Biochemist: The starting design is a 63-residue minibinder against a MafI family immunity protein from Actinomycetes.

Target: MDEEIERLARLAVEYHGIGCSVAEITDLLIDKHPDLRSAPFRLSQVLRSAFGLSVHDLQYVTAWVQGEISLETLEERLQVTR

Starting binder: MNPDIRRFFELVEQTPDPEDKFAAGLWVKSILKDFAAGIVSEEFVREFMEEFEREVEAALAAQ

Backbone model:
Amino acid sequence: MDEEIERLARLAVEYHGIGCSVAEITDLLIDKHPDLRSAPFRLSQVLRSAFGLSVHDLQYVTAWVQGEISLETLEERLQVTR
Amino acid sequence: MNPDIRRFFELVEQTPDPEDKFAAGLWVKSILKDFAAGIVSEEFVREFMEEFEREVEAALAAQ
Repeated sequence: MDEEIERLARLAVEYHGIGCSVAEITDLLIDKHPDLRSAPFRLSQVLRSAFGLSVHDLQYVTAWVQGEISLETLEERLQVTR
Repeated sequence: MNPDIRRFFELVEQTPDPEDKFAAGLWVKSILKDFAAGIVSEEFVREFMEEFEREVEAALAAQ
């Protein structure tokens, strides 16, 4: 069942193309698809497919989405390689 | 317990940086929850586990 992941990943790439950050894109994806907030593995798959985020970066994005770290902490710890 | 899930928790414990360990622990707990709900691809779990293992090995080597 990768078709939904693929569609969401293409949407994420479009947002990135108009200047949105990974954090902004994550918010936009969850706004349109609220079930992603409660499905962190699925969110990880989308962001991995869209941007090739490392496991390190996916872990920090997930922590931020769950309200466990601040946006400031996320921005400090993200490595955003590739 | 699924051996891949057990390995994820082992990798969290081996993670040297306390902030990294905290973020990793949250992520692994979330994967376990999704796995129990039946919404997890085994191939993607394996891919993430293998990369996580490489990252932890690199972090330990950099200490």

How does it sit?

Structural biologist: Its second and third helices cover target Phe41 and Val55, while acidic side chains pair with target Arg48 and Arg77. These structures and all binding effects, however plausible, are computed rather than measured. Each mutant builds on the best design so far, the template.

Biochemist: Binder Phe8 has no steady target contact, and Ile31 rests against target Phe41. Which way does F8M/I31A push binding?

Structural biologist: Upward, in the prediction, so this becomes the template. Target Phe41 now meets binder Ala31 and Trp27, and grazes Met8, though it loses binder Phe44 and Val45. The smaller alanine may let that ring settle differently, but neither mutation can be credited alone.

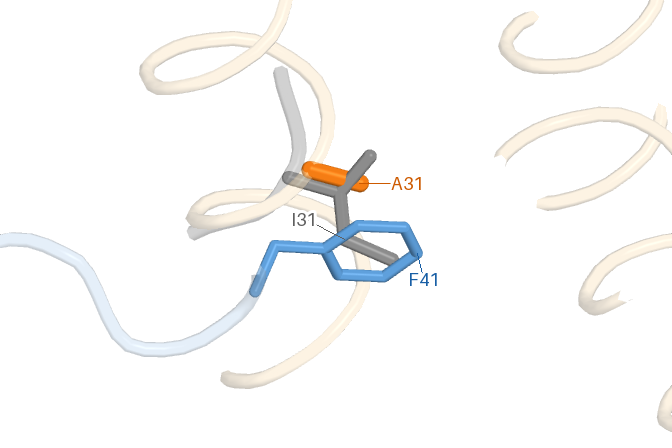
I31A beside target Phe41, with the old side chain gray, the new one orange and target residues blue. In every panel, a dashed line is a polar contact in that particular model; the description keeps to bonds found in a majority of the models.

Biochemist: Binder Ala24 just brushes target Gln59. How does A24I affect affinity?

Structural biologist: Predicted affinity decreases. Isoleucine presses against Gln59, but binder Asp20 loses its backbone hydrogen bond to target Tyr60, and binder Phe22 leaves target Glu68. The bulk probably disturbs neighboring contacts.

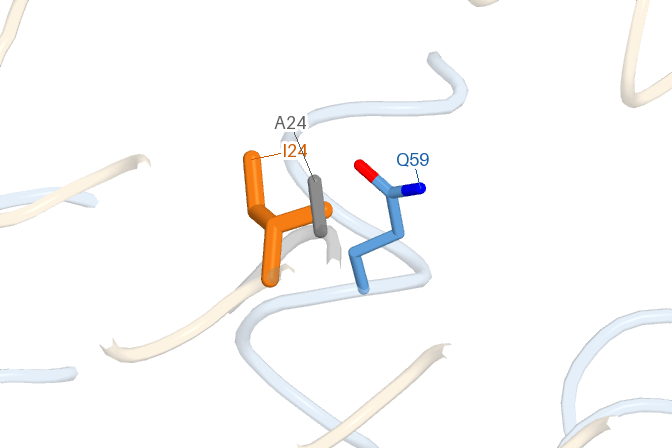
A24I beside target Gln59.

Biochemist: Binder Val40, in a loop, touches target Phe41 and Arg42. Does V40E outperform the template?

Structural biologist: No, they are predicted to perform alike. Glutamate only skims Arg42, forming no salt bridge. Binder Val45 regains target Phe41, perhaps compensating.

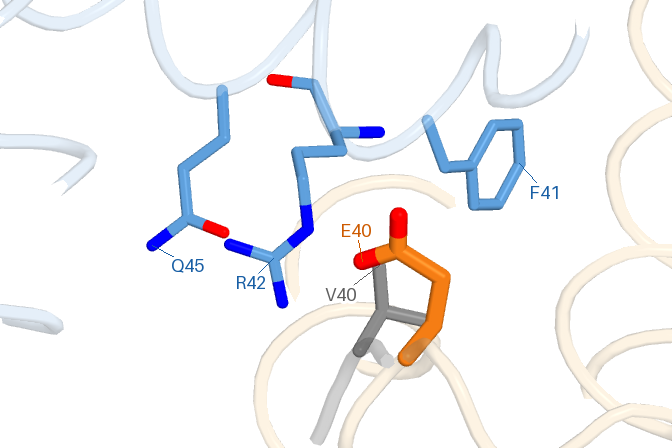
V40E with target Phe41, Arg42 and Gln45.

Biochemist: In the third helix, binder Glu51 forms a salt bridge with target Arg48 and a hydrogen bond to target Val55's backbone. Where does E51Y take binding?

Structural biologist: Upward, as modelled, and the mutation is kept. Tyrosine gives up both bonds and lies against Arg48. A broad ring against arginine may be worth more than an ion pair competing with water.

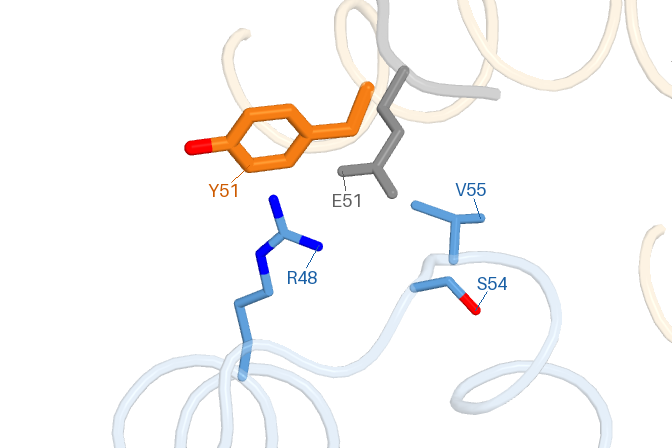
E51Y with target Arg48, Ser54 and Val55.

Biochemist: Binder Ala31 touches target Phe41, and binder Lys33 bonds to target Ser38's backbone. What does A31E/K33G do to affinity?

Structural biologist: Predicted affinity falls sharply, and no reliable placement emerges from which to read contacts. A charge against Phe41 could be costly, as could a helix-loosening glycine.

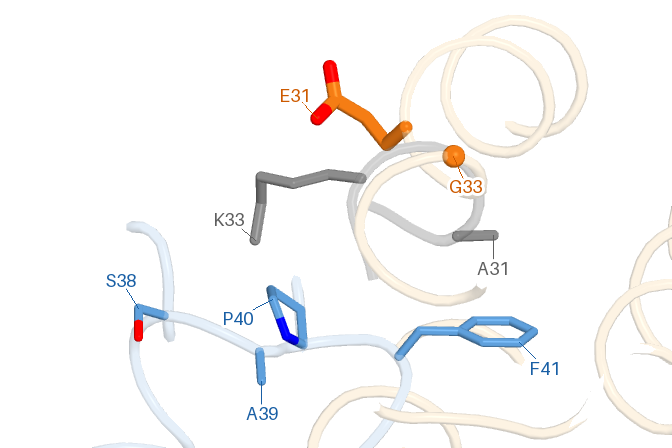
A31E/K33G laid onto the template's pose, with target Ser38, Ala39, Pro40 and Phe41.

Biochemist: Binder loop residue Asp17 pairs with target Arg77. Does D17L beat the template?

Structural biologist: No, expected binding is similar. Leucine finds no steady partner, and binder Asp20 also loses its bridge to Arg77, suggesting these two ion pairs add little.

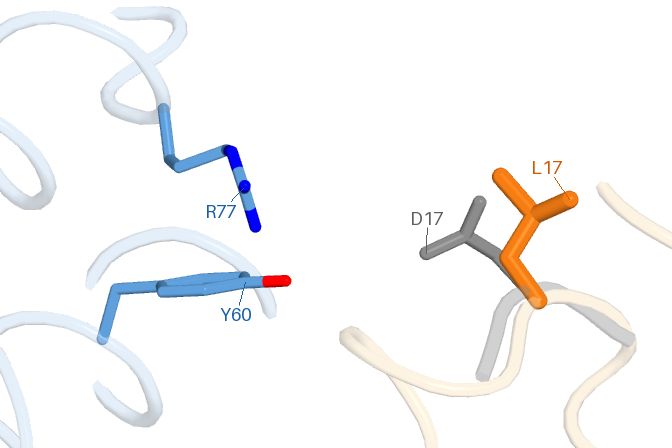
D17L with target Tyr60 and Arg77.

Biochemist: Binder Phe48, in the third helix, contacts target Phe41, Ser44, Gln45, Arg48 and Leu58. Which way does F48M move binding?

Structural biologist: Upward, by prediction, and it joins the template. Methionine retains only Phe41 and Arg48, but binder Trp27 now reaches target Leu58, and binder Phe44 regains target Phe41. A flexible hydrophobic chain may let its neighbors fit better.

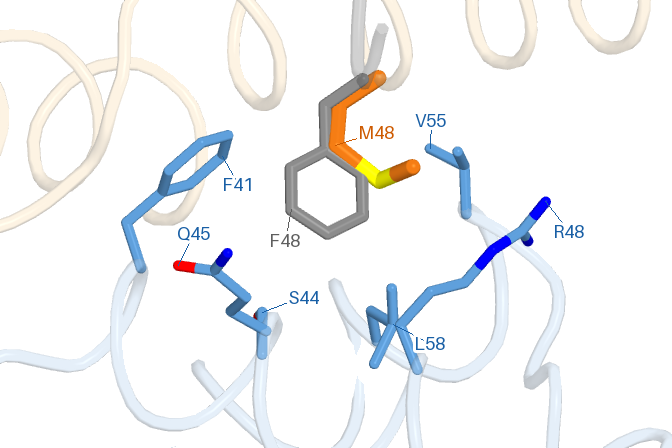
F48M among target Phe41, Ser44, Gln45, Arg48 and Leu58.

Biochemist: Binder Glu55 touches target Ser54 and bonds to the backbone of target Val55 and His56. What is the effect of E55V?

Structural biologist: Nothing discernible in computed affinity. The new valine loses those bonds and hardly reaches target Val55, so the bonds may do little more than repay the cost of stripping water from glutamate.

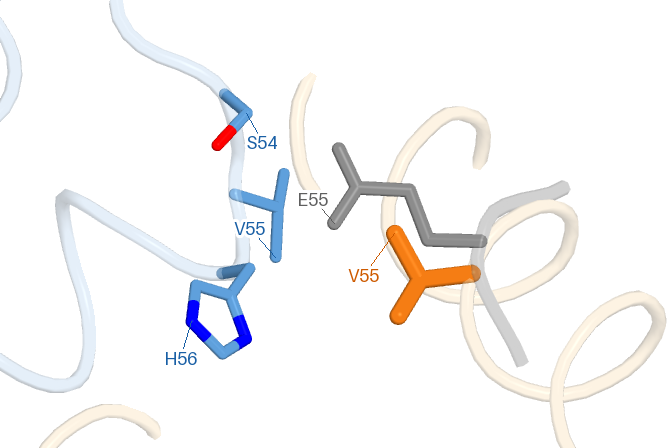
E55V with target Ser54, Val55 and His56.

Biochemist: Binder Leu26, in the second helix, lies against target Ala63 and Glu68. Does L26V bind better?

Structural biologist: No, the predictions are alike. Valine meets target Thr62 and Gln66 instead, apparently an even trade.

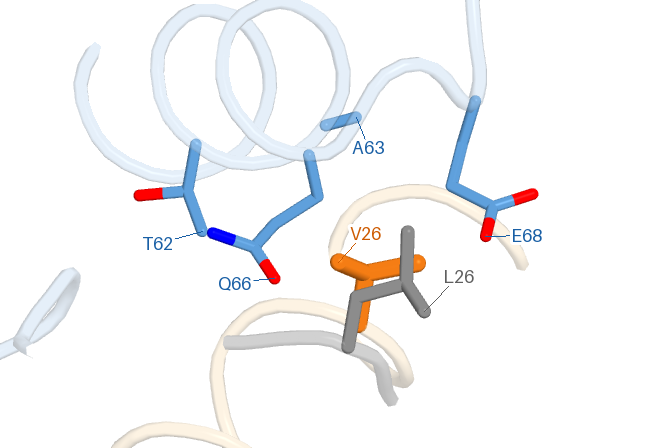
L26V with target Thr62, Ala63, Gln66 and Glu68.

Biochemist: Binder Met48 touches target Phe41 and Arg48, while binder Glu55 holds the target backbone. Where does M48I/E55K send binding?

Structural biologist: Steeply downward, in the model. Isoleucine keeps only Phe41, lysine has no steady contact, and the binder shifts, losing contacts with target Tyr60 and Arg77. Isoleucine's branching or the charge reversal could be responsible.

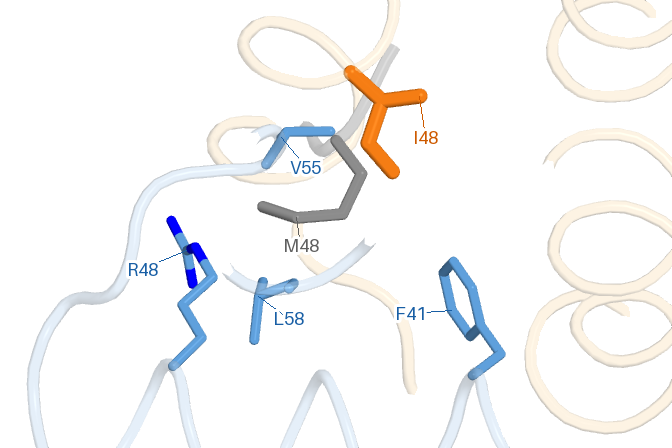
M48I with target Phe41, Arg48, Val55 and Leu58.

Biochemist: Binder Ala37 has no steady target contact, while Ile39 touches target Arg42 and bonds to it through the binder's backbone. How does A37E/I39L affect affinity?

Structural biologist: Predicted affinity holds level. Glutamate also finds no partner, and leucine preserves both interactions, as seems reasonable for so similar a side chain.

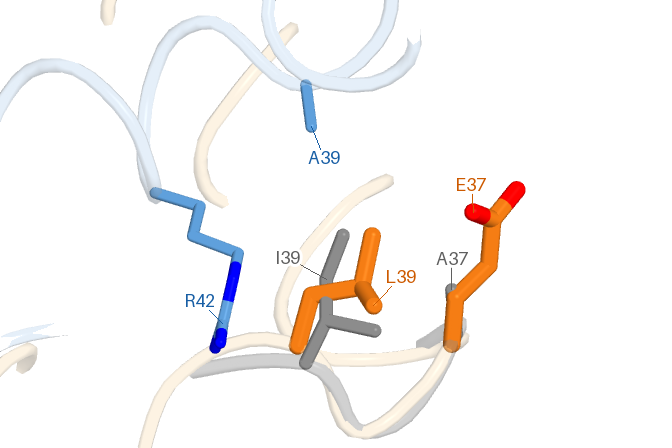
A37E/I39L with target Ala39 and Arg42.

Biochemist: Binder Asp20 hydrogen-bonds to target Tyr60 and pairs with target Arg77, and binder Ile39 meets target Arg42. Does D20Y/I39Q outperform the template?

Structural biologist: No, modelled binding is comparable. Tyrosine switches to target His56 and Gln59, perhaps replacing what was lost. Glutamine keeps the Arg42 contacts, consistent with a backbone bond needing no particular side chain.

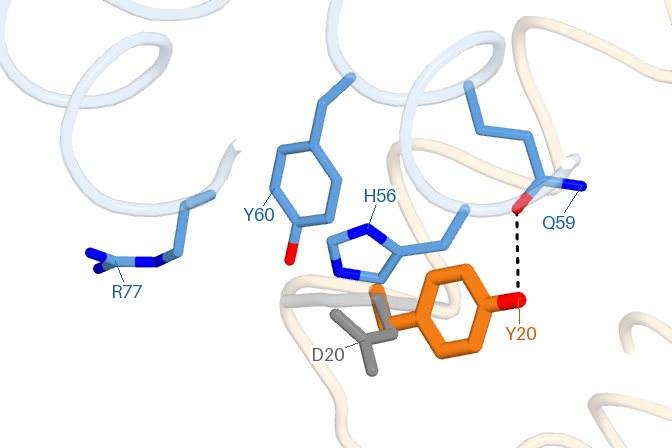
D20Y with target His56, Gln59, Tyr60 and Arg77.

Biochemist: Binder Phe44 lies against target Phe41, Gln45 and Arg48, and binder Glu55 against target Ser54 through His56. Which way does F44V/E55R push binding?

Structural biologist: Far downward, by prediction. Valine retains only Gln45, while arginine touches and hydrogen-bonds to His56. Losing aromatic cover over Phe41 is a plausible cause, but both mutants with a positive charge at binder position 55 fare badly, so the blame cannot be assigned.

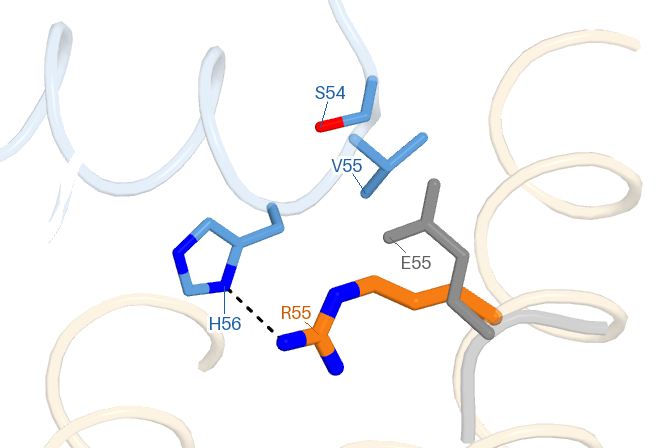
E55R with target Ser54, Val55 and His56.

Biochemist: What does E55L do to affinity, replacing that same backbone-bonding glutamate?

Structural biologist: No clear change is predicted. Leucine rests on target Val55 and His56 without hydrogen bonds. As with valine, an uncharged replacement seems tolerable.

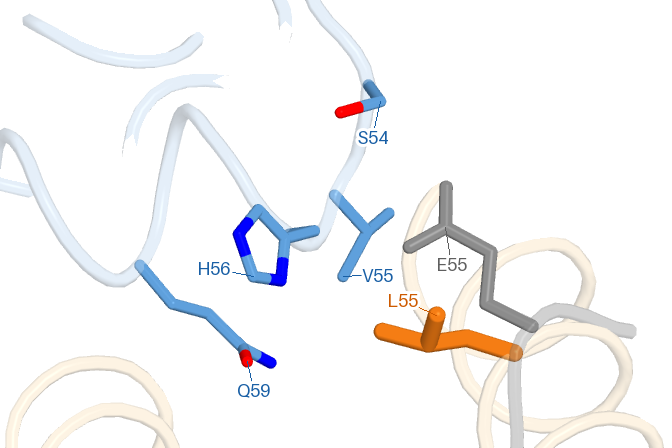
E55L with target Ser54, Val55, His56 and Gln59.

Biochemist: Binder Asp34, late in the second helix, touches target Ala39 and bonds to the backbone of target Phe41 and Arg42. Does D34L improve on the template?

Structural biologist: No, it is predicted to bind far worse. Leucine touches those same residues, but its side chain cannot hydrogen-bond, and binder Lys33 loses its bond to target Ser38. Covering backbone amides without offering an acceptor is probably expensive.

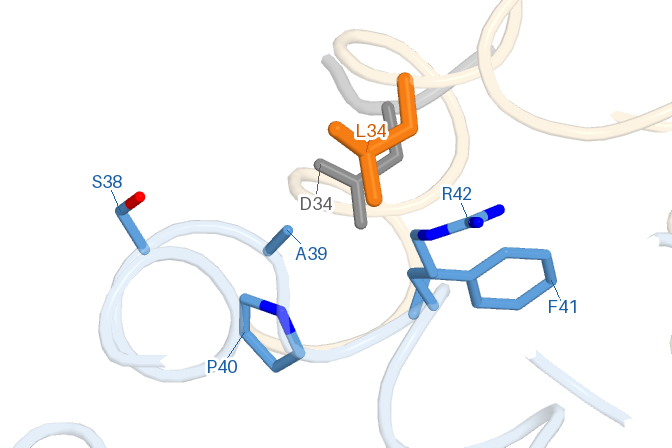
D34L with target Ser38 through Arg42.

Biochemist: Back at binder Asp20, the partner of target Tyr60 and Arg77, where does D20Y alone move binding?

Structural biologist: Nowhere much, in the prediction. Tyrosine again meets target His56 and hydrogen-bonds to target Gln59, while binder Glu19 settles against Tyr60. This edge appears to accept alternative arrangements.

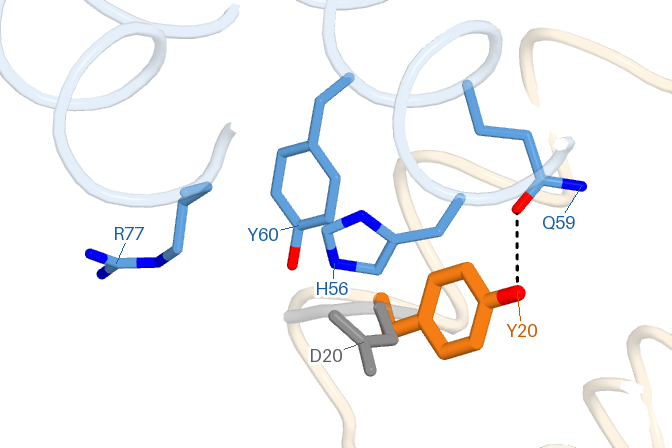
D20Y beside target His56, Gln59, Tyr60 and Arg77.

Biochemist: Binder Trp27 sits among target Phe41, Val55, Leu58 and Gln59, hydrogen-bonding to target Ser44. How does W27Y affect affinity?

Structural biologist: Computed affinity is about unchanged. Tyrosine keeps the Ser44 bond and most of the packing, losing target Val55 but adding Thr62. Either aromatic ring with a polar group seems to serve.

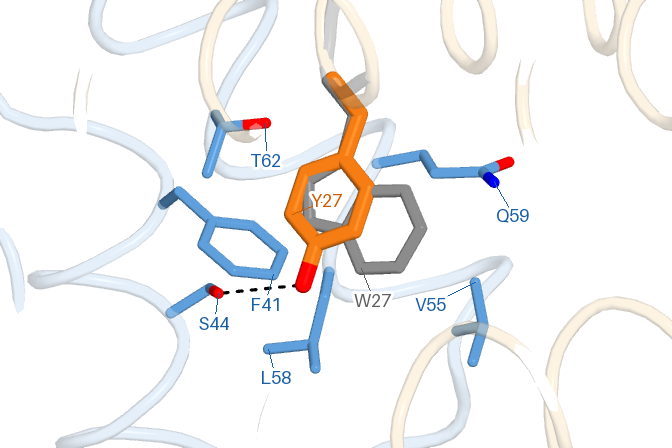
W27Y among target Phe41, Ser44, Val55, Leu58, Gln59 and Thr62.

Biochemist: Does D20W, putting tryptophan where aspartate meets target Tyr60 and Arg77, beat the template?

Structural biologist: No, they are expected to bind alike. Tryptophan keeps the backbone bond to Tyr60 and adds target His56 and Gln59, which may simply offset the lost salt bridges to Arg77.

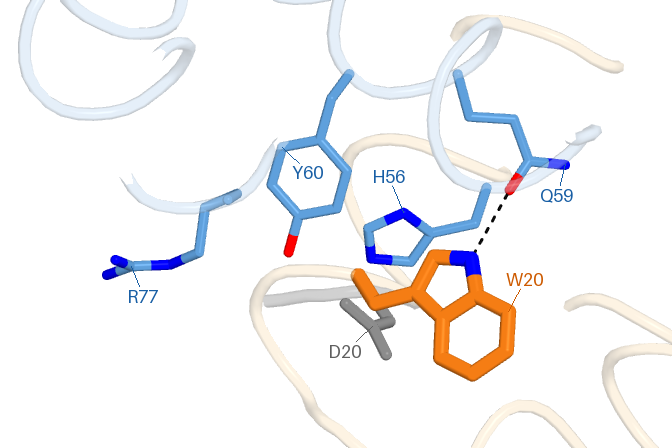
D20W with target His56, Gln59, Tyr60 and Arg77.

Biochemist: Binder Ala24 still only grazes target Gln59. In which direction does A24Y push binding?

Structural biologist: Downward, as modelled. Tyrosine reaches target Val55, His56 and Gln59, but binder Glu19 loses its backbone bond to target Tyr60, and binder Phe22 leaves target Glu68. As with isoleucine, bulk seems to gain local contacts at its neighbors' expense.

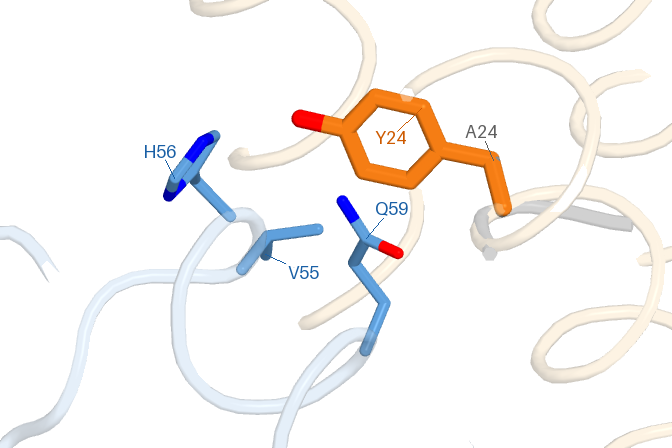
A24Y with target Val55, His56 and Gln59.

Biochemist: Which design comes out best overall?

Structural biologist: The one carrying F8M/I31A/F48M/E51Y. It is predicted to bind far better than the start, with a confidently modelled interface.

Final binder: MNPDIRRMFELVEQTPDPEDKFAAGLWVKSALKDFAAGIVSEEFVREMMEYFEREVEAALAAQ

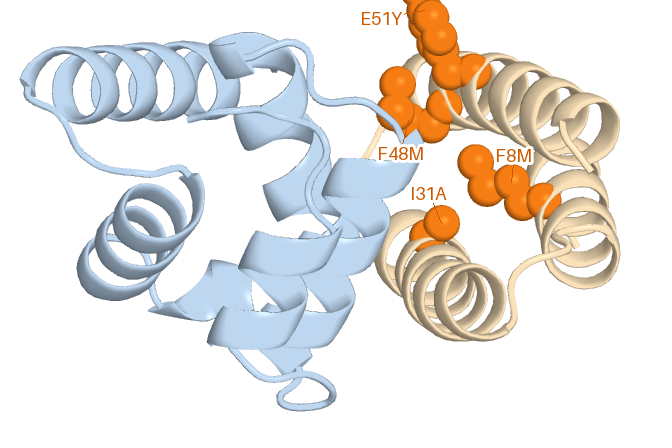
The final complex, with the target pale blue, the binder pale orange and side chains that differ from the start as orange spheres.

Biochemist: What does this target want from a binder?

Structural biologist: The predictions favor well-fitted hydrophobic cover over target Phe41 and along target Arg48. On the binder, that means flexible Met48, aromatic Tyr51, and tryptophan or tyrosine at position 27 to bond with target Ser44. Small Ala31, Met8 and aromatic Phe44 belong to the favored binder too, though their evidence comes only from paired mutations. Binder Asp34 supplies the hydrogen-bond acceptor that the target backbone appears to need.

Binder positions 17, 20, 26, 37, 39 and 40 tolerate the replacements tried, as does 55 with valine or leucine, without predicted gain. The predictions argue against bulk at binder position 24 and a hydrophobic replacement for Asp34. Less certainly, they disfavor charge at 31, glycine at 33, beta-branched side chains at 44 or 48, and positive charge at 55.